# Nanobody mutations against a peanut decarboxylase

The surface this nanobody covers is mostly helical, with exposed valines, leucine and isoleucine lying among aromatic rings and acidic side chains. It belongs to 2-oxo-4-hydroxy-4-carboxy-5-ureidoimidazoline decarboxylase from Arachis hypogaea, and the sequence used here may represent just one domain. All structures and binding effects described below are inferred by computation, and none is an experimental observation.

Target sequence: MIDTSPFSSLDHATSFARQLWFKESCIQSWLDAFSGQSHVYRAISHAPGSMMREMLQWDRKYRAKFGFEFRTSTETWCSQEILDEVKSRYENTLVVELDIAAWEEFKLIAHGLERLWDSKKDSDFVLFI

Starting nanobody: QVQLAETGGGLVQPGGARTLSCAASESIFPNNPFGWYRQAPGKPRELVAEISSEGVTGYGDSLKGRFTISRDNAANTVNLQMNNLAPEDTALYYCNALLYLAGRTVNYWGQGTQVTVSS

The predicted pose of the binder on its target:
């Protein structure tokens, strides 16, 4: 079945997801989304031993300060870039970091919608949120 | 266009109360955190209060629980209620919005509103 999606375009689907994520979700829904493995681990296997130790130390500091796992939408597996990001964001207050993590997670959601939309070409897939 | 406009400053007697208001352009409200900062002459700017898009609040250590931040999504405003004001609360008070633009965070500041506590 072609074109049975309730959304007429990727832009409409993304706007609907943005509304659900930011306006309809409670804070516990965000914290649940942030409970997966820390994104520091995306590039840790590519890091030299001393950098790996530093990344693990900062990951622990981040989790201890904010109470949730580090979330990033970065496309890079560059260990130094991820290390720099966690250090920079560690300086935020909980109030600020909560909203930044929510924005990063939404960017991951939007990327996932893009991938599902691209795979729709030959299927009856209907995108629901 | 990001726009922040503080109101509510002025002269107040010790022990008095005052509410500061920050009007934000609709394009940045309600999905971003806001804060109030203050700067007394010769001192660094310091955090007074902050509030997330979901209403989670934080306060500066110096404030003994006398200040309350809130946000009104219908009015696109962030308010700071200050109670039991003392001369050490005299400062220029700034509204801050933290926006997520093009993959980076950007801080926007208002012009500030002066609160002066004097006998």
């Amino acid at each position: 079945m072609i074109d049975t999606s309730p959304f007429s375009s990727l832009d409409h689907a993304t706007s609907f997801a943005r509304q659900l994520w930011f306006k309809e979700s409670c804070i516990q829904s965000w914290l649940d989304a942030f409970s997966g493995q820390s994104h520091v681990y995306r590039a840790i296997s590519h890091a030299p031993g001393s950098m790996m130790r530093e990344m693990l130390q900062w990951d622990r500091k981040y989790r201890a300060k904010f109470g949730f796992e580090f979330r990033t939408s970065t496309e890079t597996w560059c260990s130094q870039e991820i290390l720099d990001e966690v250090k920079s964001r560690y300086e935020n207050t909980l109030v600020v970091e909560l909203d930044i993590a929510a924005w990063e997670e939404f960017k991951l959601i939007a990327h996932g919608l893009e991938r599902l939309w691209d795979s729709k070409k030959d299927s009856d897939f209907v995108l629901f949120i | 266009q990001v726009q922040l406009a503080e109101t509510g400053g002025g002269l107040v007697q010790p022990g008095g109360a005052r509410t500061l208001s920050c009007a934000a352009s609709e394009s940045i409200f309600p999905n971003n955190p806001f804060g109030w900062y203050r700067q007394a002459p010769g001192k660094p700017r310091e955090l007074v209060a902050e509030i997330s898009s979901e209403g989670v609040t934080g306060y500066g250590d110096s404030l003994k629980g006398r200040f309350t931040i809130s946000r009104d999504n219908a009015a696109n405003t962030v308010n700071l209620q200050m109670n039991n004001l003392a001369p050490e609360d005299t400062a220029l008070y700034y509204c801050n919005a933290l926006l997520y633009l093009a993959g980076r965070t950007v801080n926007y500041w208002g012009q500030g509103t002066q609160v002066t506590v004097s006998s």

Residues are numbered sequentially along each chain, without an antibody numbering scheme. Each round applies a mutation to the parent sequence, the best design so far, and compares the two.

At the start, the binder's CDR1 lies against target F22, V96, D99 and W103. CDR2 and its flank meet target W30, T93, V95, L98 and D99, with binder E50 hydrogen bonding to T93. In CDR3, binder L98, Y100 and T105 cover target V96, I100, W103 and E104.

## Round 1: N31G

With N31G in CDR1, predicted affinity increases. The asparagine rests against target F22 and W103 and makes a backbone hydrogen bond to W103. Glycine gives up the packing but keeps the bond, and binder E54 gains contact with target I27.

The backbone interaction therefore seems to matter more than the side chain. Glycine's flexibility and lack of bulk may let the loop settle more comfortably beside the aromatic rings. N31G enters the parent sequence.

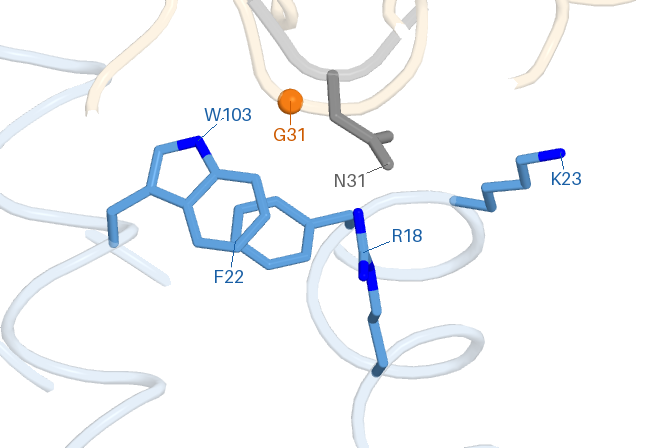
N31G beside target F22, K23 and W103, with the old side chain gray, the new one orange and target residues blue, as in all close-ups. In every panel, a dashed line is a polar contact in that particular model; the text goes by what most predictions agree on, which may be fewer bonds.

## Round 2: P33H

P33H, also in CDR1, comes out far behind in the prediction. Proline sits against target V96 and D99, whereas the histidine variant cannot be placed reliably on the target.

Proline offers a compact nonpolar ring and restrains the backbone. A larger, polar imidazole could spoil both the fit and the loop's shape, though there are no new contacts to check this against. P33 stays.

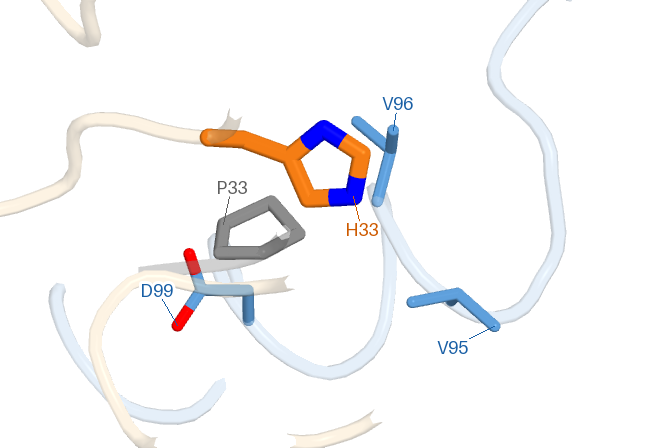
P33H with target V95, V96 and D99.

## Round 3: S52R

The CDR2 mutation S52R is greatly inferior by the score. Serine lies against target V95, and with arginine the model finds no convincing binding arrangement.

Target D99 is nearby and might seem a good partner for a positive charge, but arginine probably needs more room than this position offers. The parent sequence keeps S52.

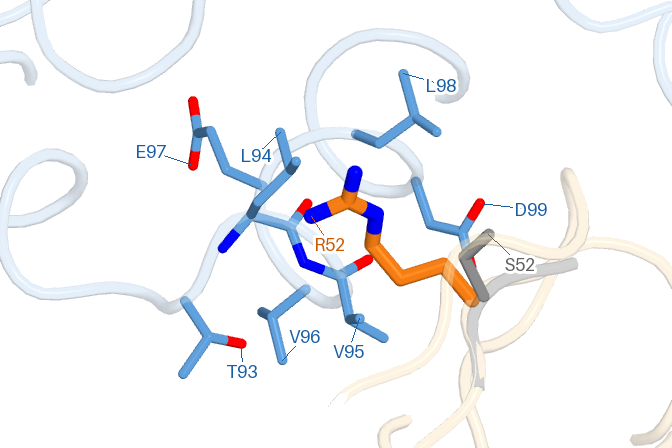
S52R laid onto the parent's pose, with target T93 through D99, including V95.

## Round 4: A102T

A102T in CDR3 comes out ahead in the prediction. Alanine has no consistent contact with the target. Threonine hydrogen bonds to target S73, E104 and K107 and packs against W77 and E104. Binder Y100 also changes partners, losing its packing on target W103 and its hydrogen bond to E104, while gaining a bond to E85 and contact with R89.

A hydroxyl paired with a methyl is reasonable chemistry for this mixed polar and aromatic patch. With Y100 shifting too, however, the gain cannot be assigned to any particular contact. A102T is carried forward.

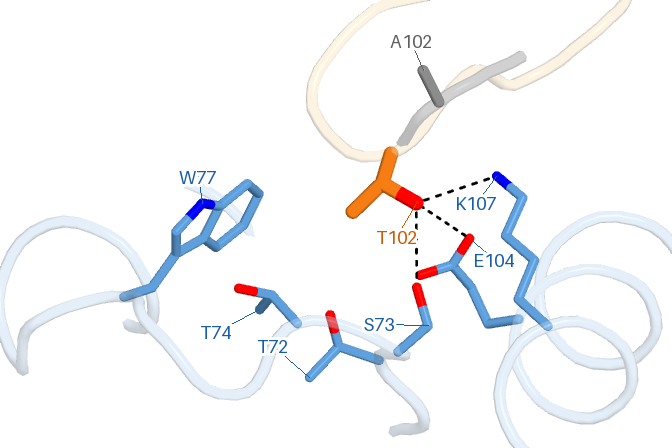
A102T with target S73, W77, E104 and K107, the old binder laid onto the new pose.

## Round 5: G58D

Predicted affinity decreases sharply with G58D in CDR2. Glycine only grazes target V95, and the aspartate variant yields no dependable model of the complex.

A faint contact need not mean spare room. Aspartate may push a carboxylate against the nonpolar valine, or disturb a backbone shape that suits glycine. G58 is retained.

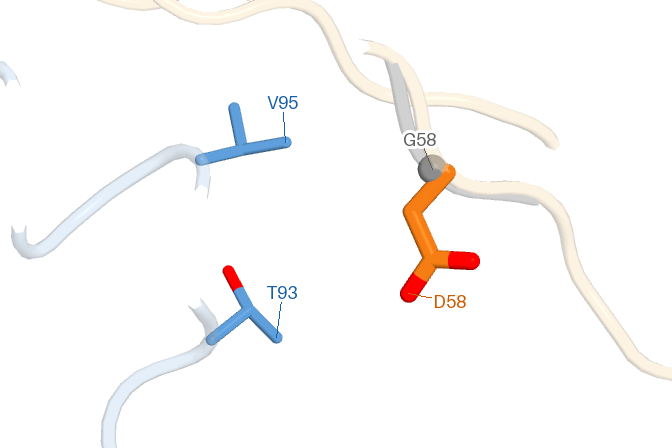
G58D laid onto the parent's pose, near target T93 and V95.

## Round 6: S52F

S52F leaves the design far behind its parent in the prediction. Serine's contact with target V95 gives way to an unresolved binding mode, as it does with arginine.

Phenylalanine would ordinarily be a good neighbor for valine. That an aromatic ring and a long cation both fare so poorly suggests that space is limiting here. Serine remains.

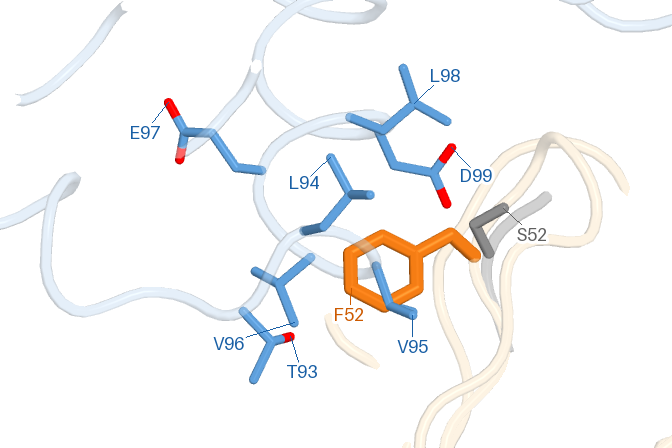
S52F laid onto the parent's pose, with target T93 through D99, including V95.

## Round 7: N32D

By the score, N32D in CDR1 is much inferior. Both asparagine and aspartate hydrogen bond to target W103. Binder Y100 returns to target W103 and E104, leaving E85 and R89, and binder T102 loses its bond to target S73.

The preserved bond at position 32 does not explain so large a drop. One plausible cost is the new negative charge near target D99, since the shape of the side chain hardly changes. The mutation is discarded.

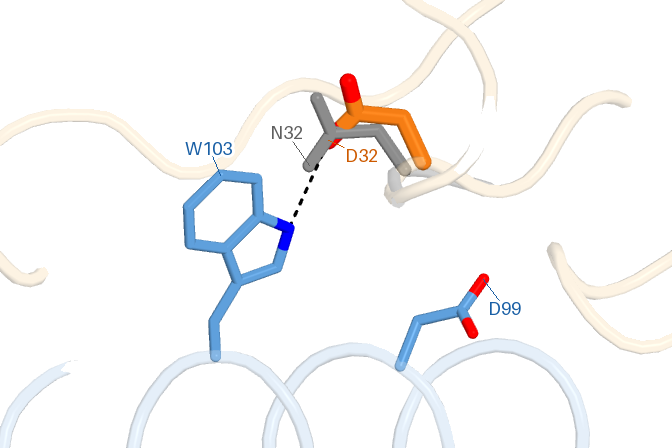
N32D beside target D99 and W103.

## Round 8: E54K

With E54K in CDR2, predicted affinity increases substantially. Glutamate packs against target I27 and W30. Lysine keeps that packing and adds hydrogen bonds to the backbone of target F22 and S25.

Lysine's methylene chain can lie along the hydrophobic residues while its ammonium group donates to backbone carbonyls, which a carboxylate cannot do. This combination likely accounts for the gain, perhaps helped by removing a negative charge from a binder facing acidic residues. E54K joins N31G and A102T in the parent sequence.

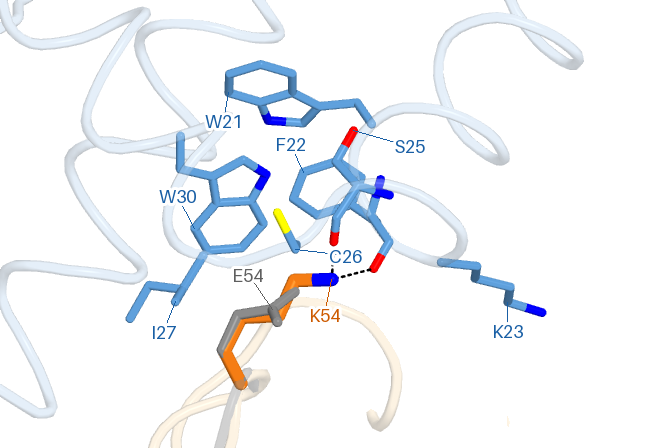
E54K among target F22, S25, I27 and W30.

## Round 9: S53G

S53G, next door in CDR2, is inferior by the score. Serine hydrogen bonds to target D99 through both backbone and side chain, and glycine keeps only the backbone bond. Binder N32 loses its bond to target W103, binder Y100 trades target E85 and R89 for W103 and E104, and binder T105 picks up target I100.

Glycine removes the beta carbon as well as the hydroxyl. The changes in the other loops suggest that a more flexible CDR2 may seat the whole binder differently. S53 is kept.

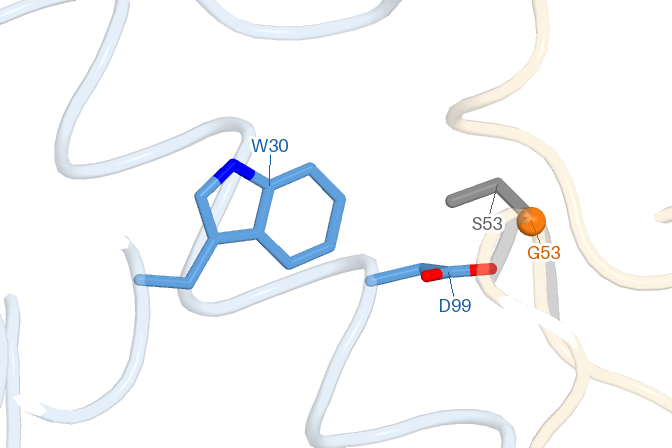
S53G with target W30 and D99.

## Round 10: G31I

Predicted affinity decreases with G31I in CDR1. Isoleucine packs against target F22 but loses glycine's backbone hydrogen bond to W103. Binder N32 also loses its bond to W103, P33 leaves target V96, and Y100 loses its bond to target E85. New packing of binder Y100 on target W103 and binder T105 on target I100 does not appear to compensate.

The branched side chain probably pushes CDR1 out of its close fit. With glycine ahead of both asparagine and isoleucine, minimal bulk seems preferable here, and G31 stays.

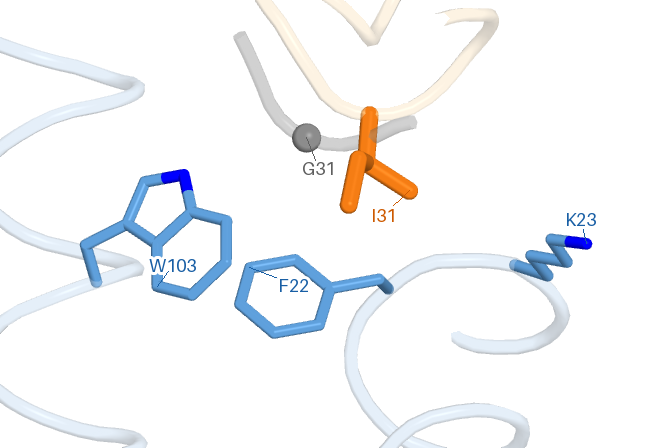
G31I next to target F22, K23 and W103.

## Round 11: S53A

S53A in CDR2 is about level with the parent sequence by the score. Alanine loses the side-chain hydrogen bond to target D99 and keeps the backbone one, with no changes elsewhere.

The hydroxyl thus appears dispensable. Glycine's poorer result more likely reflects the missing beta carbon and the extra backbone freedom. With no gain, the parent keeps serine.

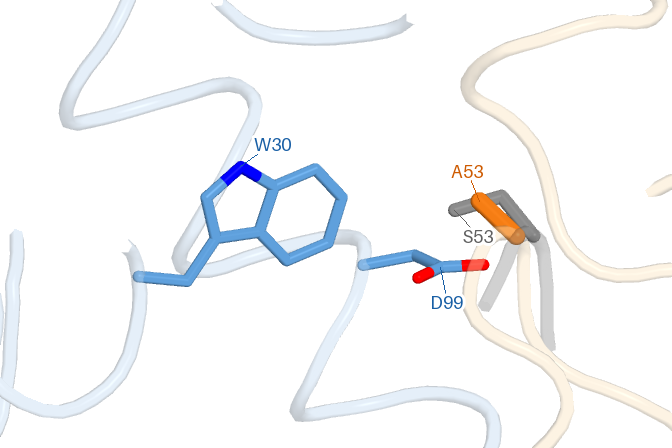
S53A with target W30 and D99.

## Round 12: T102Y

Predicted affinity is essentially unchanged by T102Y in CDR3. Threonine's contacts with target S73, W77, E104 and K107 disappear, and tyrosine finds no lasting partner. Binder Y100 moves from target E85 and R89 back to W103 and E104.

The contacts do not explain this tie, particularly as alanine also lacks partners and trails threonine. CDR3 may have alternative arrangements of similar merit. T102 remains in the parent sequence.

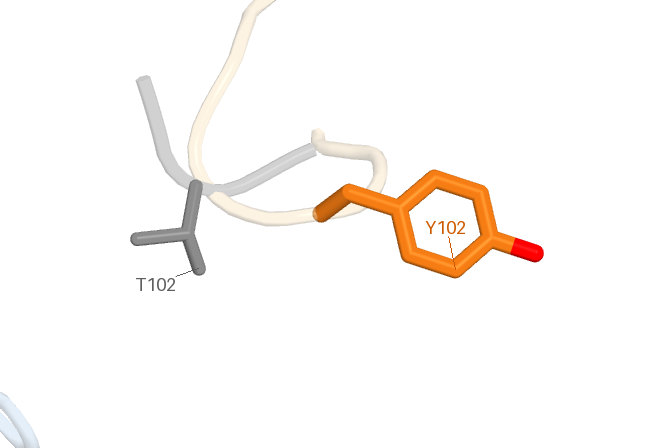
T102Y, the old binder laid onto the new pose, with no target residue close enough to be drawn.

## Round 13: S52D

S52D in CDR2 comes out behind in the prediction. Aspartate preserves serine's contact with target V95 and also touches D99, bringing like charges close together.

Unlike arginine and phenylalanine, it seems small enough to fit, but repulsion is a likely penalty. Taken together, these variants point to a small, neutral side chain, and S52 is retained.

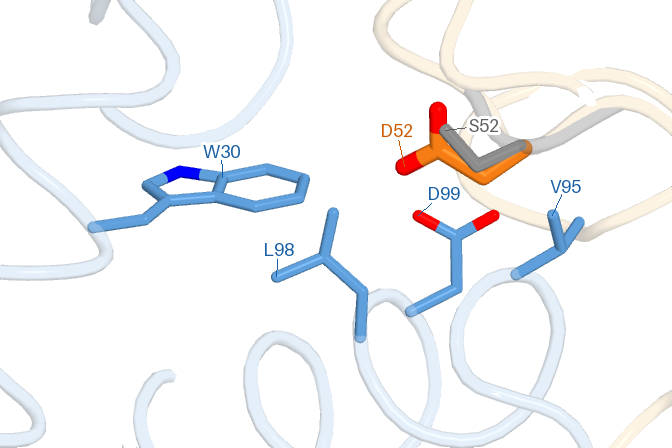
S52D among target W30, V95, L98 and D99.

## Round 14: T102S

The prediction puts T102S in CDR3 roughly even with the parent. Serine merely brushes target K107, losing threonine's hydrogen bonds and its packing on W77 and E104. Binder Y100 again exchanges target E85 and R89 for W103 and E104.

A hydroxyl alone evidently does not reproduce threonine's contacts, and those contacts seem unnecessary for a comparable result. The parent sequence is unchanged.

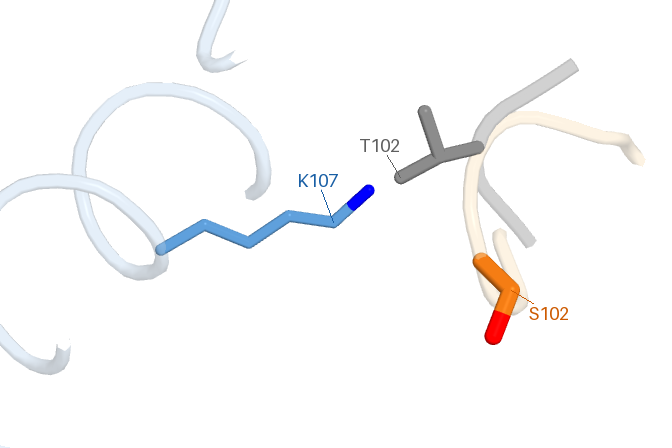
T102S near target K107, the old binder laid onto the new pose.

## Round 15: K54F

K54F in CDR2 brings a large decrease in predicted affinity. Phenylalanine packs against target S25, C26, I27 and W30, but cannot make lysine's hydrogen bonds to the backbone of F22 and S25.

Glutamate and phenylalanine both supply packing and both fall far behind lysine, which suggests that the positively charged donor is what matters. K54 stays.

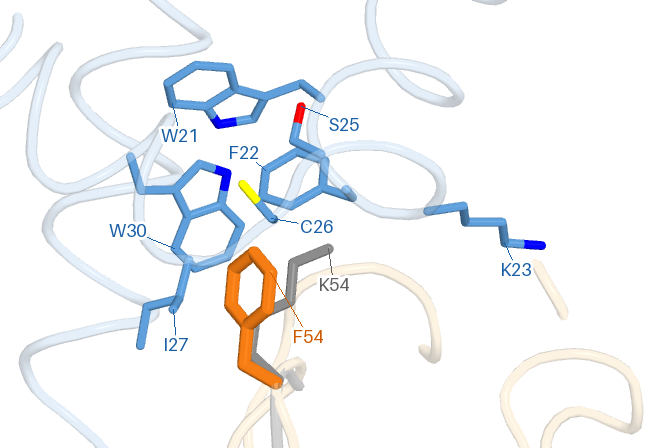
K54F among target F22, S25, C26, I27 and W30.

## The resulting design: N31G/E54K/A102T

The best design carries N31G/E54K/A102T. It is far superior to the starting nanobody by the score, and its interface is modelled with confidence.

Final nanobody: QVQLAETGGGLVQPGGARTLSCAASESIFPGNPFGWYRQAPGKPRELVAEISSKGVTGYGDSLKGRFTISRDNAANTVNLQMNNLAPEDTALYYCNALLYLTGRTVNYWGQGTQVTVSS

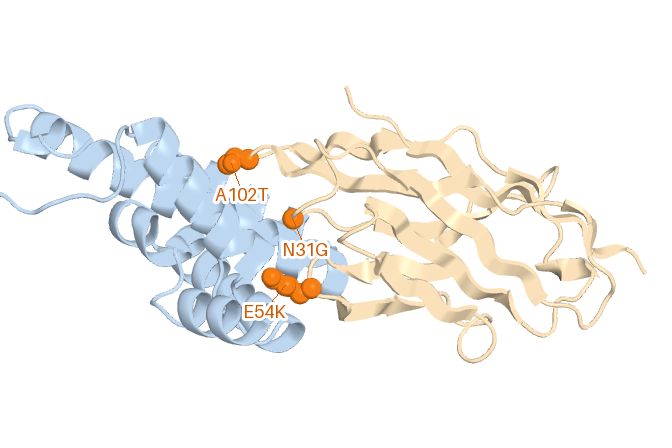
The whole final complex, with the target pale blue, the binder pale orange and side chains that differ from the start as orange spheres.

## What this target wants from a binder

The predictions favor a close fit along the target's helical surface from V95 to W103. In the binder's CDR1, that means glycine at 31 and neutral asparagine at 32, both hydrogen bonding to target W103, and proline at 33 against V96 and D99. In CDR2, they favor a small neutral residue at 52, serine or alanine at 53 with its backbone bonded to target D99, and glycine at 58. The largest predicted gain comes from lysine at 54, which lies on target I27 and W30 and bonds to the backbone of F22 and S25.

Binder E50 on target T93 and V95, and binder L98 on target V96, also support the modelled interface, although neither is varied here. Binder Y100, likewise never mutated, stays engaged with shifting partners. At 102, threonine, serine and tyrosine fare similarly, and threonine is ahead of alanine.

The predictions argue against bulk at binder positions 31, 33 and 52, aspartate at 32, 52 or 58, glycine at 53, and replacing the lysine at 54 with an acidic or purely hydrophobic side chain.